Interviewer: The starting design is a nanobody against ComR, an HTH-type transcriptional repressor from Cyanophyceae.

Target: MSKTGRPREFSVDAALDKAVEVFYVKGYEAATLDDLTAAMGIQRPSLYSAFGNKETLFLRAIERYRESYVRSAQATLSEEANGKKAMERFLAQTAECHIKSNGLGCLIVNSSVDCQVLQASICDRIRQIHTQNEEMIYRRLERAVADGDLTRKTDIRGLAQFYNGVIQGMAVLARGQNSLDAVRSMAVFAMKAWPDS

Nanobody: EVQLVESGGGTVQPGGSLRLSCEVSGTLSGFAIYGWDRQAPGKQRELVATILSEKNTRYADSVKGRFAISRDKDKNTVYLEMNNLKPEDTAVYYCDVFVIGGPGFGGPISWGQGTQVTVSS

Computed backbone of the complex, before any changes:
Amino acid sequence: MSKTGRPREFSVDAALDKAVEVFYVKGYEAATLDDLTAAMGIQRPSLYSAFGNKETLFLRAIERYRESYVRSAQATLSEEANGKKAMERFLAQTAECHIKSNGLGCLIVNSSVDCQVLQASICDRIRQIHTQNEEMIYRRLERAVADGDLTRKTDIRGLAQFYNGVIQGMAVLARGQNSLDAVRSMAVFAMKAWPDS
Amino acid sequence: EVQLVESGGGTVQPGGSLRLSCEVSGTLSGFAIYGWDRQAPGKQRELVATILSEKNTRYADSVKGRFAISRDKDKNTVYLEMNNLKPEDTAVYYCDVFVIGGPGFGGPISWGQGTQVTVSS
């Protein structure tokens, strides 16, 4: 009648979301297998069977986290036809997400700080993700040029790098501040870099 | 879909205490961060507190040391203990939830209808 506990009777995605939570709060190094199994509601053999080891679990947690925010960011950036307004909304939404996320910052940005001591595979993936995030912004700026919201003279690579840096800085600021008004202020002031021609 | 119902508001004198409750119902996918916002007449809504876990809470500077957020997972209820209340704490208080991970990440923040807190001398 009802199922009993068996390999893969647990939701892989639900367990992975719990792993994201542990890594987000503690970071890779401080998260123990005991922390992970307790939060995920599974035993170590099931963790190894479904996810491999701590390193591969973390890489999957990063992808799970990234997939969620990339979808949201792309939707926000594409939603508004005017390029300046699209960037403004994206930065404002990013600020609100950090305010509502208990000031935890960003799993990717938080992990970047530890790349001196993390495994090369993890840090290589983190670097790739930062490049992918810059490219996402760059593509939106390319559209802004094509639509006439920016001139062809605009250094859109430099501007993409700047806004990607702002996004990362907002995450760091959110984590380091007791008052989160500064995160909103950063989003507002960053829009002064948008070249009005 | 998640539903949030706030209660426990009322009128108190300065220095008084209140306990707000937020009953959470419905299904969440991903991991949730609960919080309380408030909005005074003619002002923008502002963060009051958020809770990830018993040991991971965050507060606005204006309420730090006076307010305490907590969660009872068994009752699926979020609380805000408000102590040493001041007239500037007068506002409508909203419970909210923000989901990280899962298919709901980056979606709209869900919040309730609010509960009035009035601190009058």

With residues numbered sequentially along each chain, how does it sit?

Designer: It lies across a mostly helical surface. Its CDR1 residue Phe31 rests against target Glu21 and Tyr24, while CDR2 meets the target loop around Asn102. In CDR3, Phe98 covers target Cys97, Lys100 and Ser101, Ile100 meets target Tyr24 and Tyr65, and Phe105 lies against target Ser68 and Tyr69. Binder Asp37 and Asp96 form salt bridges with target Lys100. Every structure and outcome here is a computed prediction, not a laboratory measurement.

Interviewer: Each candidate is compared with the template, the best design so far. What does R58K+G104A do to the nanobody?

Designer: The modelled interface is essentially unchanged. In CDR2, lysine keeps arginine's contact with target Asn102 but loses target Leu180, which therefore seems dispensable. Position 104, in CDR3, finds no lasting partner as glycine or alanine.

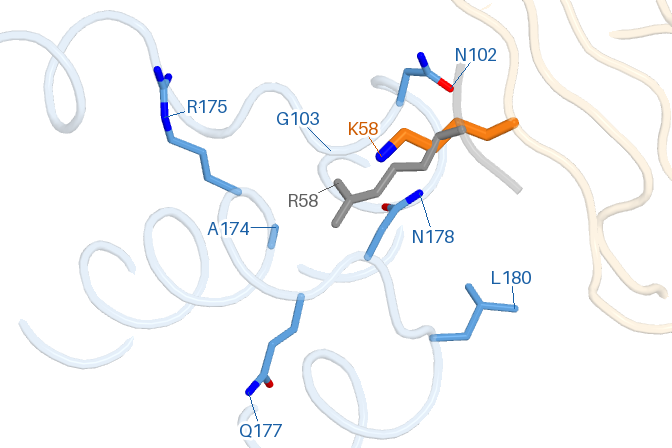
R58K near target Asn102 and Leu180, with the old side chain gray, the new one orange and target residues blue. Here and below, any dashes link polar atoms that lie close in one sampled model; the text goes by what most predictions agree on, which may be fewer bonds.

Interviewer: And F31L+R58K+G104A?

Designer: Predicted binding stays level. Leu31 keeps target Glu21 but loses Tyr24, and Lys58 behaves as before. Ala104 now touches target Phe90 and makes a backbone hydrogen bond to Thr94, so gains and losses may cancel.

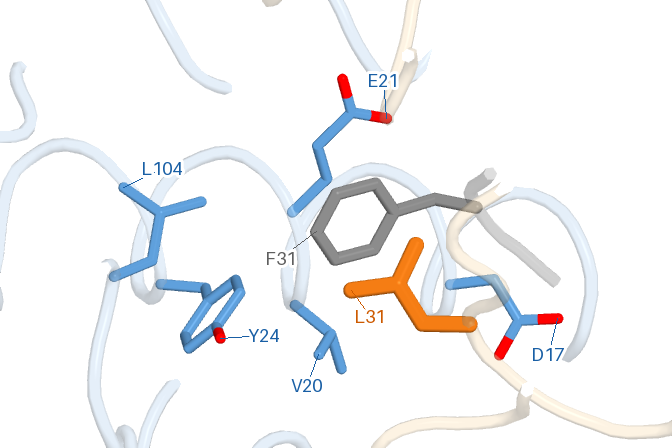
F31L beside target Glu21 and Tyr24.

Interviewer: What about F31G+L52A+F105M?

Designer: The modelled interaction gets weaker. Gly31 gives up the ring's packing against target Glu21 and Tyr24, Ala52 in CDR2 only grazes target Leu104, and Met105 trades target Ser68 and Tyr69 for Cys97. The nanobody repositions, bringing its Arg71 near the similarly charged target Lys18. Lost hydrophobic bulk is a plausible cause.

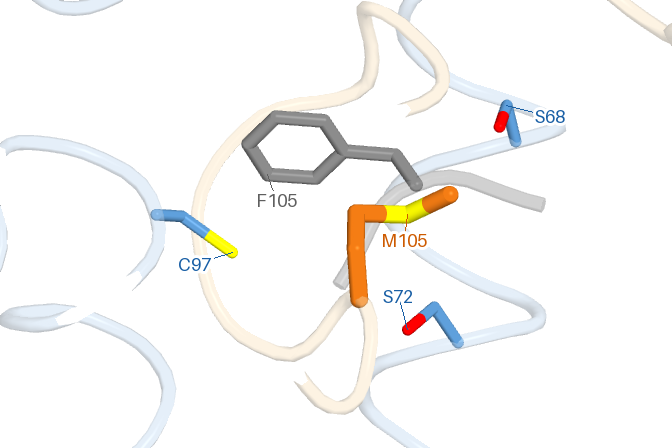
F105M near target Ser68, Ser72 and Cys97, with the old binder overlaid on the new pose.

Interviewer: How does F98R+I100T fare?

Designer: It is predicted to impair binding. Of Phe98's partners, Arg98 retains only target Lys100, another positive residue. Thr100 loses target Tyr24 and Tyr65. Both changes put polar groups where hydrophobic ones were packing, and either could be responsible.

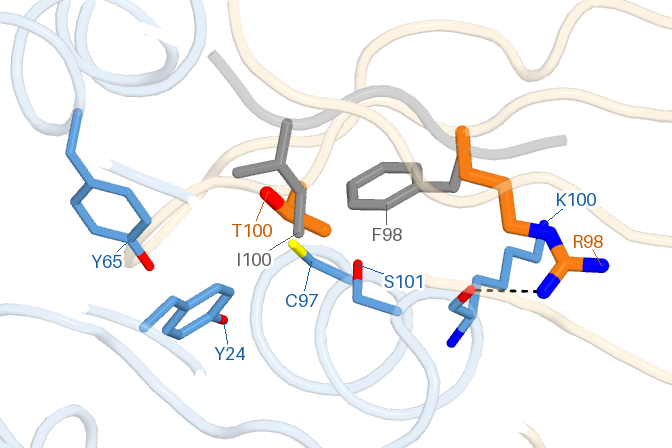
F98R+I100T among target Tyr24, Tyr65, Cys97 and Lys100.

Interviewer: And I33Q+G101H?

Designer: The modelled interface deteriorates. In the template, CDR1's Ile33 lies against target Ser101 and Asn102, and CDR3's Gly101 skims target Asp17 and Ser68. The candidate has no reliable placement, so lost packing or crowding is only a guess.

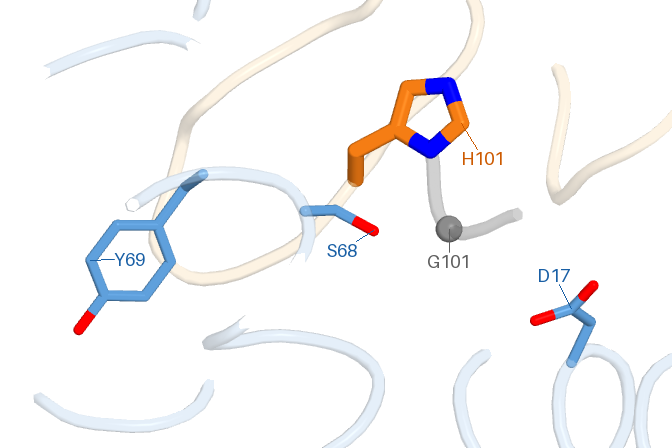
G101H near target Asp17 and Ser68, overlaid on the template's pose.

Interviewer: What happens with G101S+G102S?

Designer: This is predicted to diminish binding, and the placement is again uncertain. Both glycines only brushed target Ser68. Glycine permits backbone shapes that other residues resist, which this part of CDR3 may need.

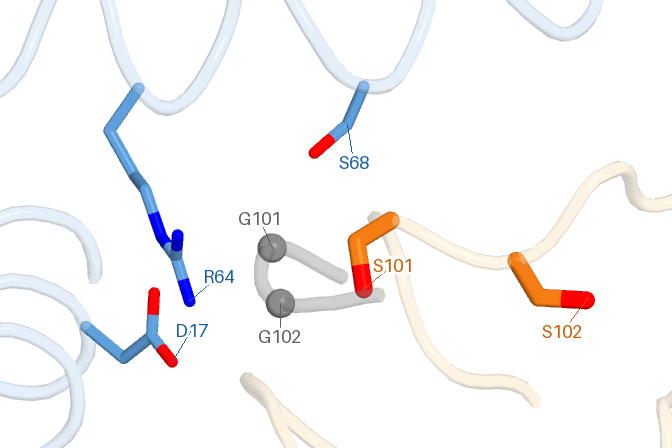
G101S+G102S near target Asp17, Arg64 and Ser68, overlaid on the template's pose.

Interviewer: How about R58M+I100V?

Designer: The modelled interaction holds steady. Met58 loses target Leu180 but keeps Asn102, suggesting that a positive charge is unnecessary there. Val100 still meets target Tyr24 and Tyr65. Valine resembles threonine in shape, so their differing contacts hint that this spot prefers a nonpolar group.

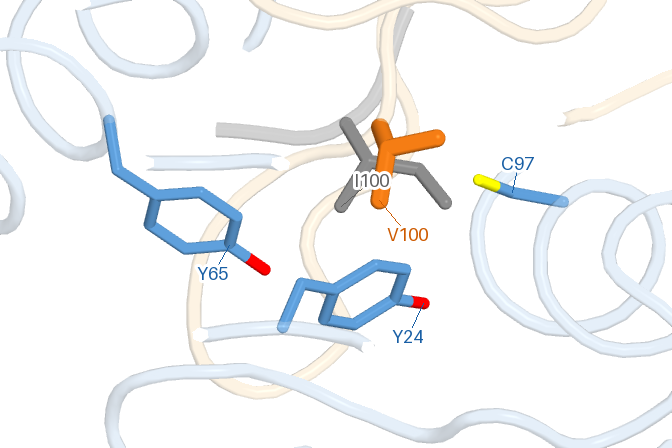
I100V beside target Tyr24 and Tyr65, with the old binder overlaid on the new pose.

Interviewer: And L52A+Y59D+F98Y?

Designer: Predicted binding hardly moves. Ala52 meets target Asn102 instead of Leu104, which binder Phe31 picks up. Position 59, in CDR2, stays clear of the target. Tyr98 loses target Ser101 but keeps Cys97 and Lys100, so the added hydroxyl appears tolerable.

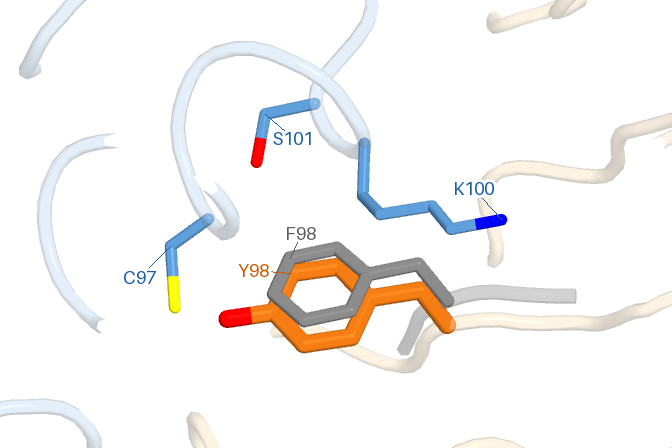
F98Y beside target Cys97, Lys100 and Ser101.

Interviewer: What does F98Y+V99P do?

Designer: The modelled interface neither improves nor deteriorates. Tyr98 keeps only target Lys100, and Pro99 grazes target Cys97 where valine had no regular partner. The nanobody settles differently, with its Phe31 reaching target Tyr65 and its Leu52 reaching target Tyr24, perhaps compensating.

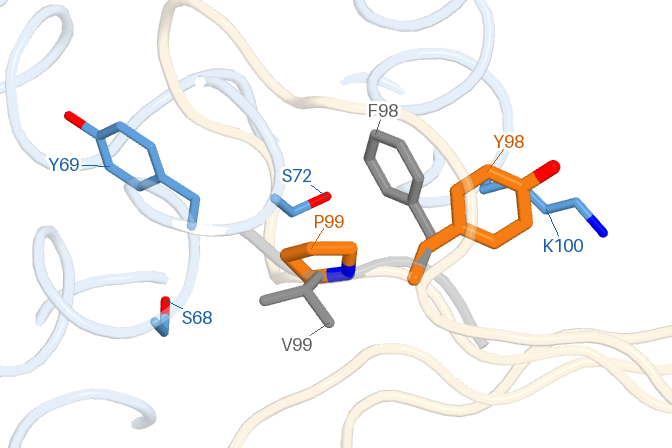
F98Y+V99P near target Ser68, Tyr69 and Lys100, with the old binder overlaid on the new pose.

Interviewer: And R58S+G102K?

Designer: The modelled interaction weakens. Ser58 keeps target Asn102 without Leu180, Lys102 leans against target Ser68, and binder Phe98 loses target Ser101. These contacts explain little, since similar losses were tolerated earlier. Replacing the flexible glycine may be the cost.

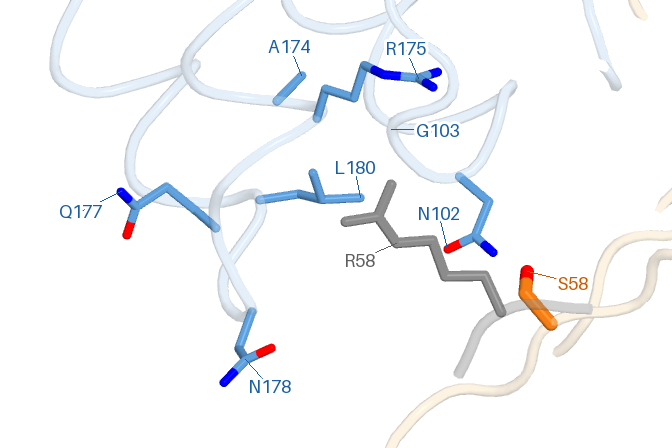
R58S near target Asn102 and Leu180.

Interviewer: What about F31L+Y59L?

Designer: There is no real difference in predicted binding. Leu31 reaches both target Glu21 and Tyr24 this time, so an aromatic ring seems optional. Leu59, like the tyrosine, stays outside the interface.

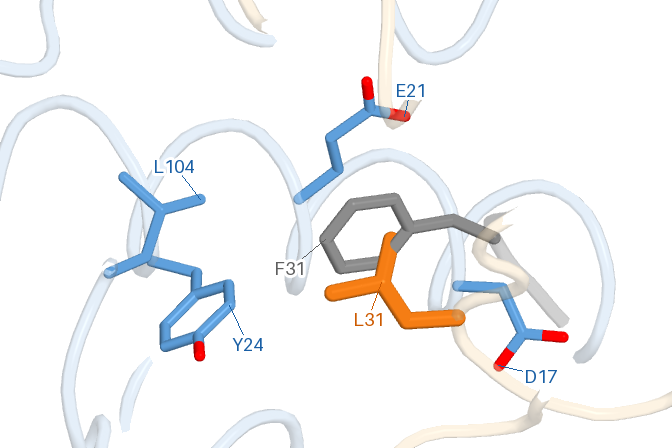
F31L near target Glu21, Tyr24 and Leu104.

Interviewer: How does F31L+F98I+G104A fare?

Designer: It is predicted to improve binding, and becomes the template. Leu31 keeps target Glu21, and Ile98 keeps target Cys97 and Lys100. Ala104 now nestles against target Tyr65, Tyr69 and Cys106. Binder Gly101 gains a backbone hydrogen bond to target Ser68, and binder Ile109 meets target Glu96. F31L and G104A brought no gain alongside R58K, so the smaller Ile98 may help CDR3 settle, though no candidate isolates it.

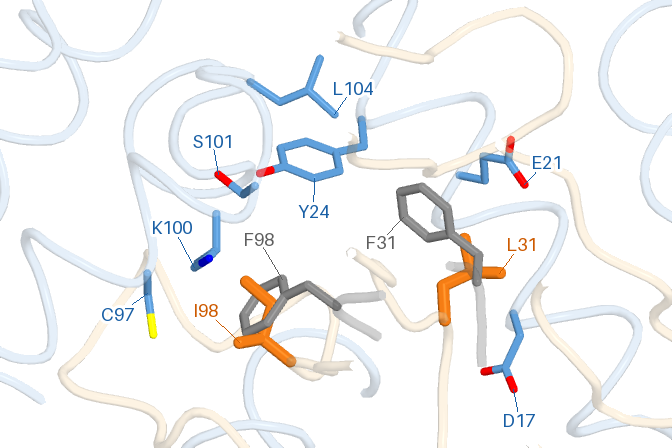
F98I and F31L with target Glu21, Tyr24, Cys97 and Lys100.

Interviewer: On that template, what does S53G+F105I+G107S do?

Designer: The modelled interaction is about as strong as before. In CDR2, Gly53 uses its backbone to replace serine's hydrogen bond to target Glu21. The template's Phe105 occupies a largely hydrophobic pocket including target Tyr69, Ala73, Phe90, Met136, Ile137 and Ile167. Ile105 keeps Ala73 and Phe90 but moves toward target Gln93 and Cys97, with a backbone hydrogen bond to Thr94. Ser107, like the glycine, only brushes target Ser72. The nanobody shifts, and its new contacts may offset the lost ones.

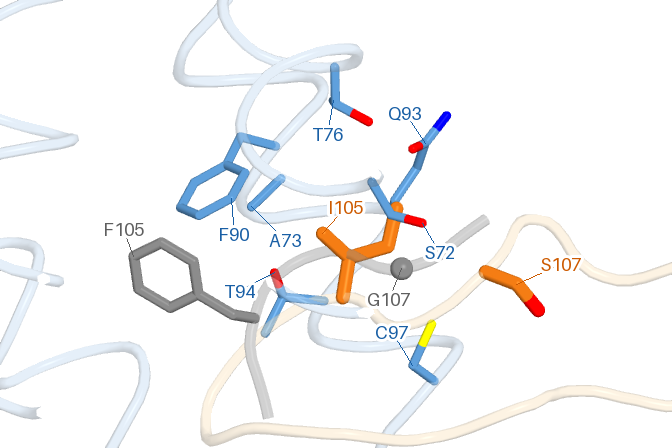
F105I+G107S near target Ser72, Ala73, Phe90 and Thr94.

Interviewer: And I33D+D96E+G101Y?

Designer: The modelled interface deteriorates sharply, leaving no trustworthy placement. In the template, Ile33 touches target Ser101, Asp96 pairs with target Lys100, and Gly101's backbone bonds to target Ser68. A charge at a packing position, a longer acid or a bulky ring could each disturb this. Every candidate replacing Gly101 has fared worse, though always with other changes.

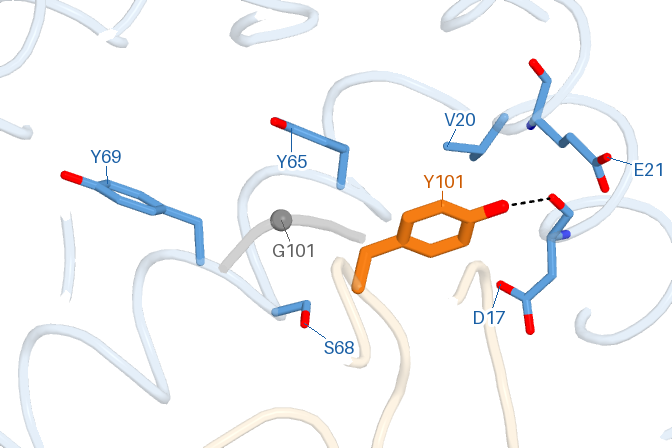
G101Y near target Asp17, Tyr65 and Ser68.

Interviewer: What happens with R58N+V99P?

Designer: It is predicted to boost binding greatly, and becomes the template. Asn58 keeps the contact with target Asn102 and adds a hydrogen bond, as suits two amides. Pro99 lies against target Ser68, as valine does in the previous template, and may stiffen CDR3 in a useful shape. Binder Asn56 gains a hydrogen bond to target Glu21, and binder Ile109 reaches target Lys100. V99P brought no gain with F98Y, but that was a different template, so the credit stays with the pair.

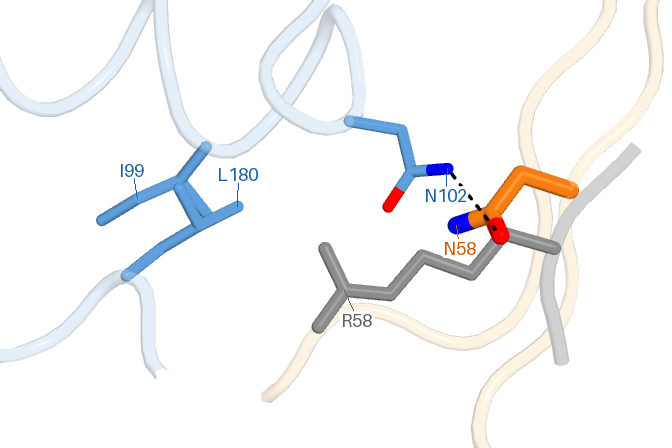
R58N near target Ile99, Asn102 and Leu180.

Interviewer: And D96G+G102S?

Designer: That is predicted to impair binding. Gly96 loses the salt bridge to target Lys100, and binder Ile109 slips from that lysine to target Cys97. Ser102 presses against Cys97, which glycine only skimmed. The lost charge pair is a likely cause, but replacing Gly102 has also accompanied every earlier decline in which it was tried.

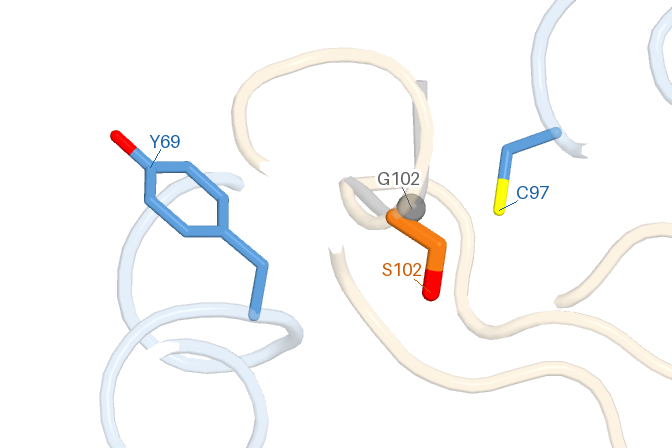
G102S beside target Tyr69 and Cys97.

Interviewer: Which design comes out best overall?

Designer: The one carrying F31L+R58N+F98I+V99P+G104A. Its modelled interaction is much stronger than the starting design's, and its interface is predicted with confidence.

Final sequence: EVQLVESGGGTVQPGGSLRLSCEVSGTLSGLAIYGWDRQAPGKQRELVATILSEKNTNYADSVKGRFAISRDKDKNTVYLEMNNLKPEDTAVYYCDVIPIGGPAFGGPISWGQGTQVTVSS

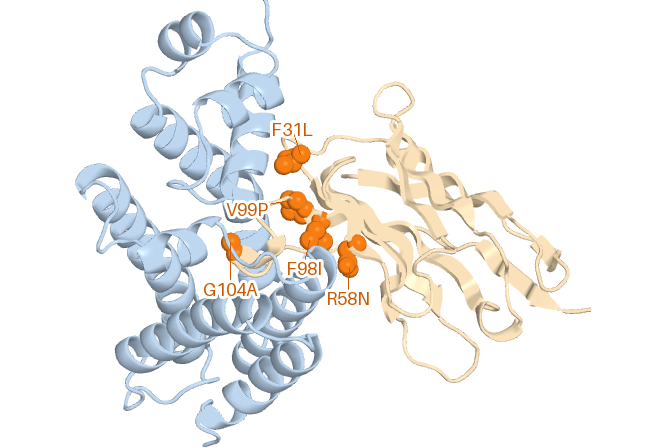
The whole final complex, with the target pale blue, the binder pale orange and side chains that differ from the start as orange spheres.

Interviewer: So what does this target want from a binder?

Designer: The predictions favor a CDR3 that lays hydrophobic side chains along the helices: Ile98 at target Cys97 and Lys100, isoleucine or valine at 100 against target Tyr24 and Tyr65, Ala104 beside target Tyr65 and Tyr69, and Phe105, or possibly isoleucine, near target Phe90. Pro99 fits this arrangement.

Around that core, they favor binder Asp37 and Asp96 pairing with target Lys100, Asn58 hydrogen bonding to target Asn102, and Ser53 and Asn56 doing so with target Glu21. Binder position 31 accepts leucine or phenylalanine, and 33 is best left as isoleucine.

Although these changes came only in combinations, the predictions argue against replacing binder Gly101 or Gly102, removing the acid at 96, putting arginine at 98 or polar residues at 33 and 100, and trimming several hydrophobic side chains at once.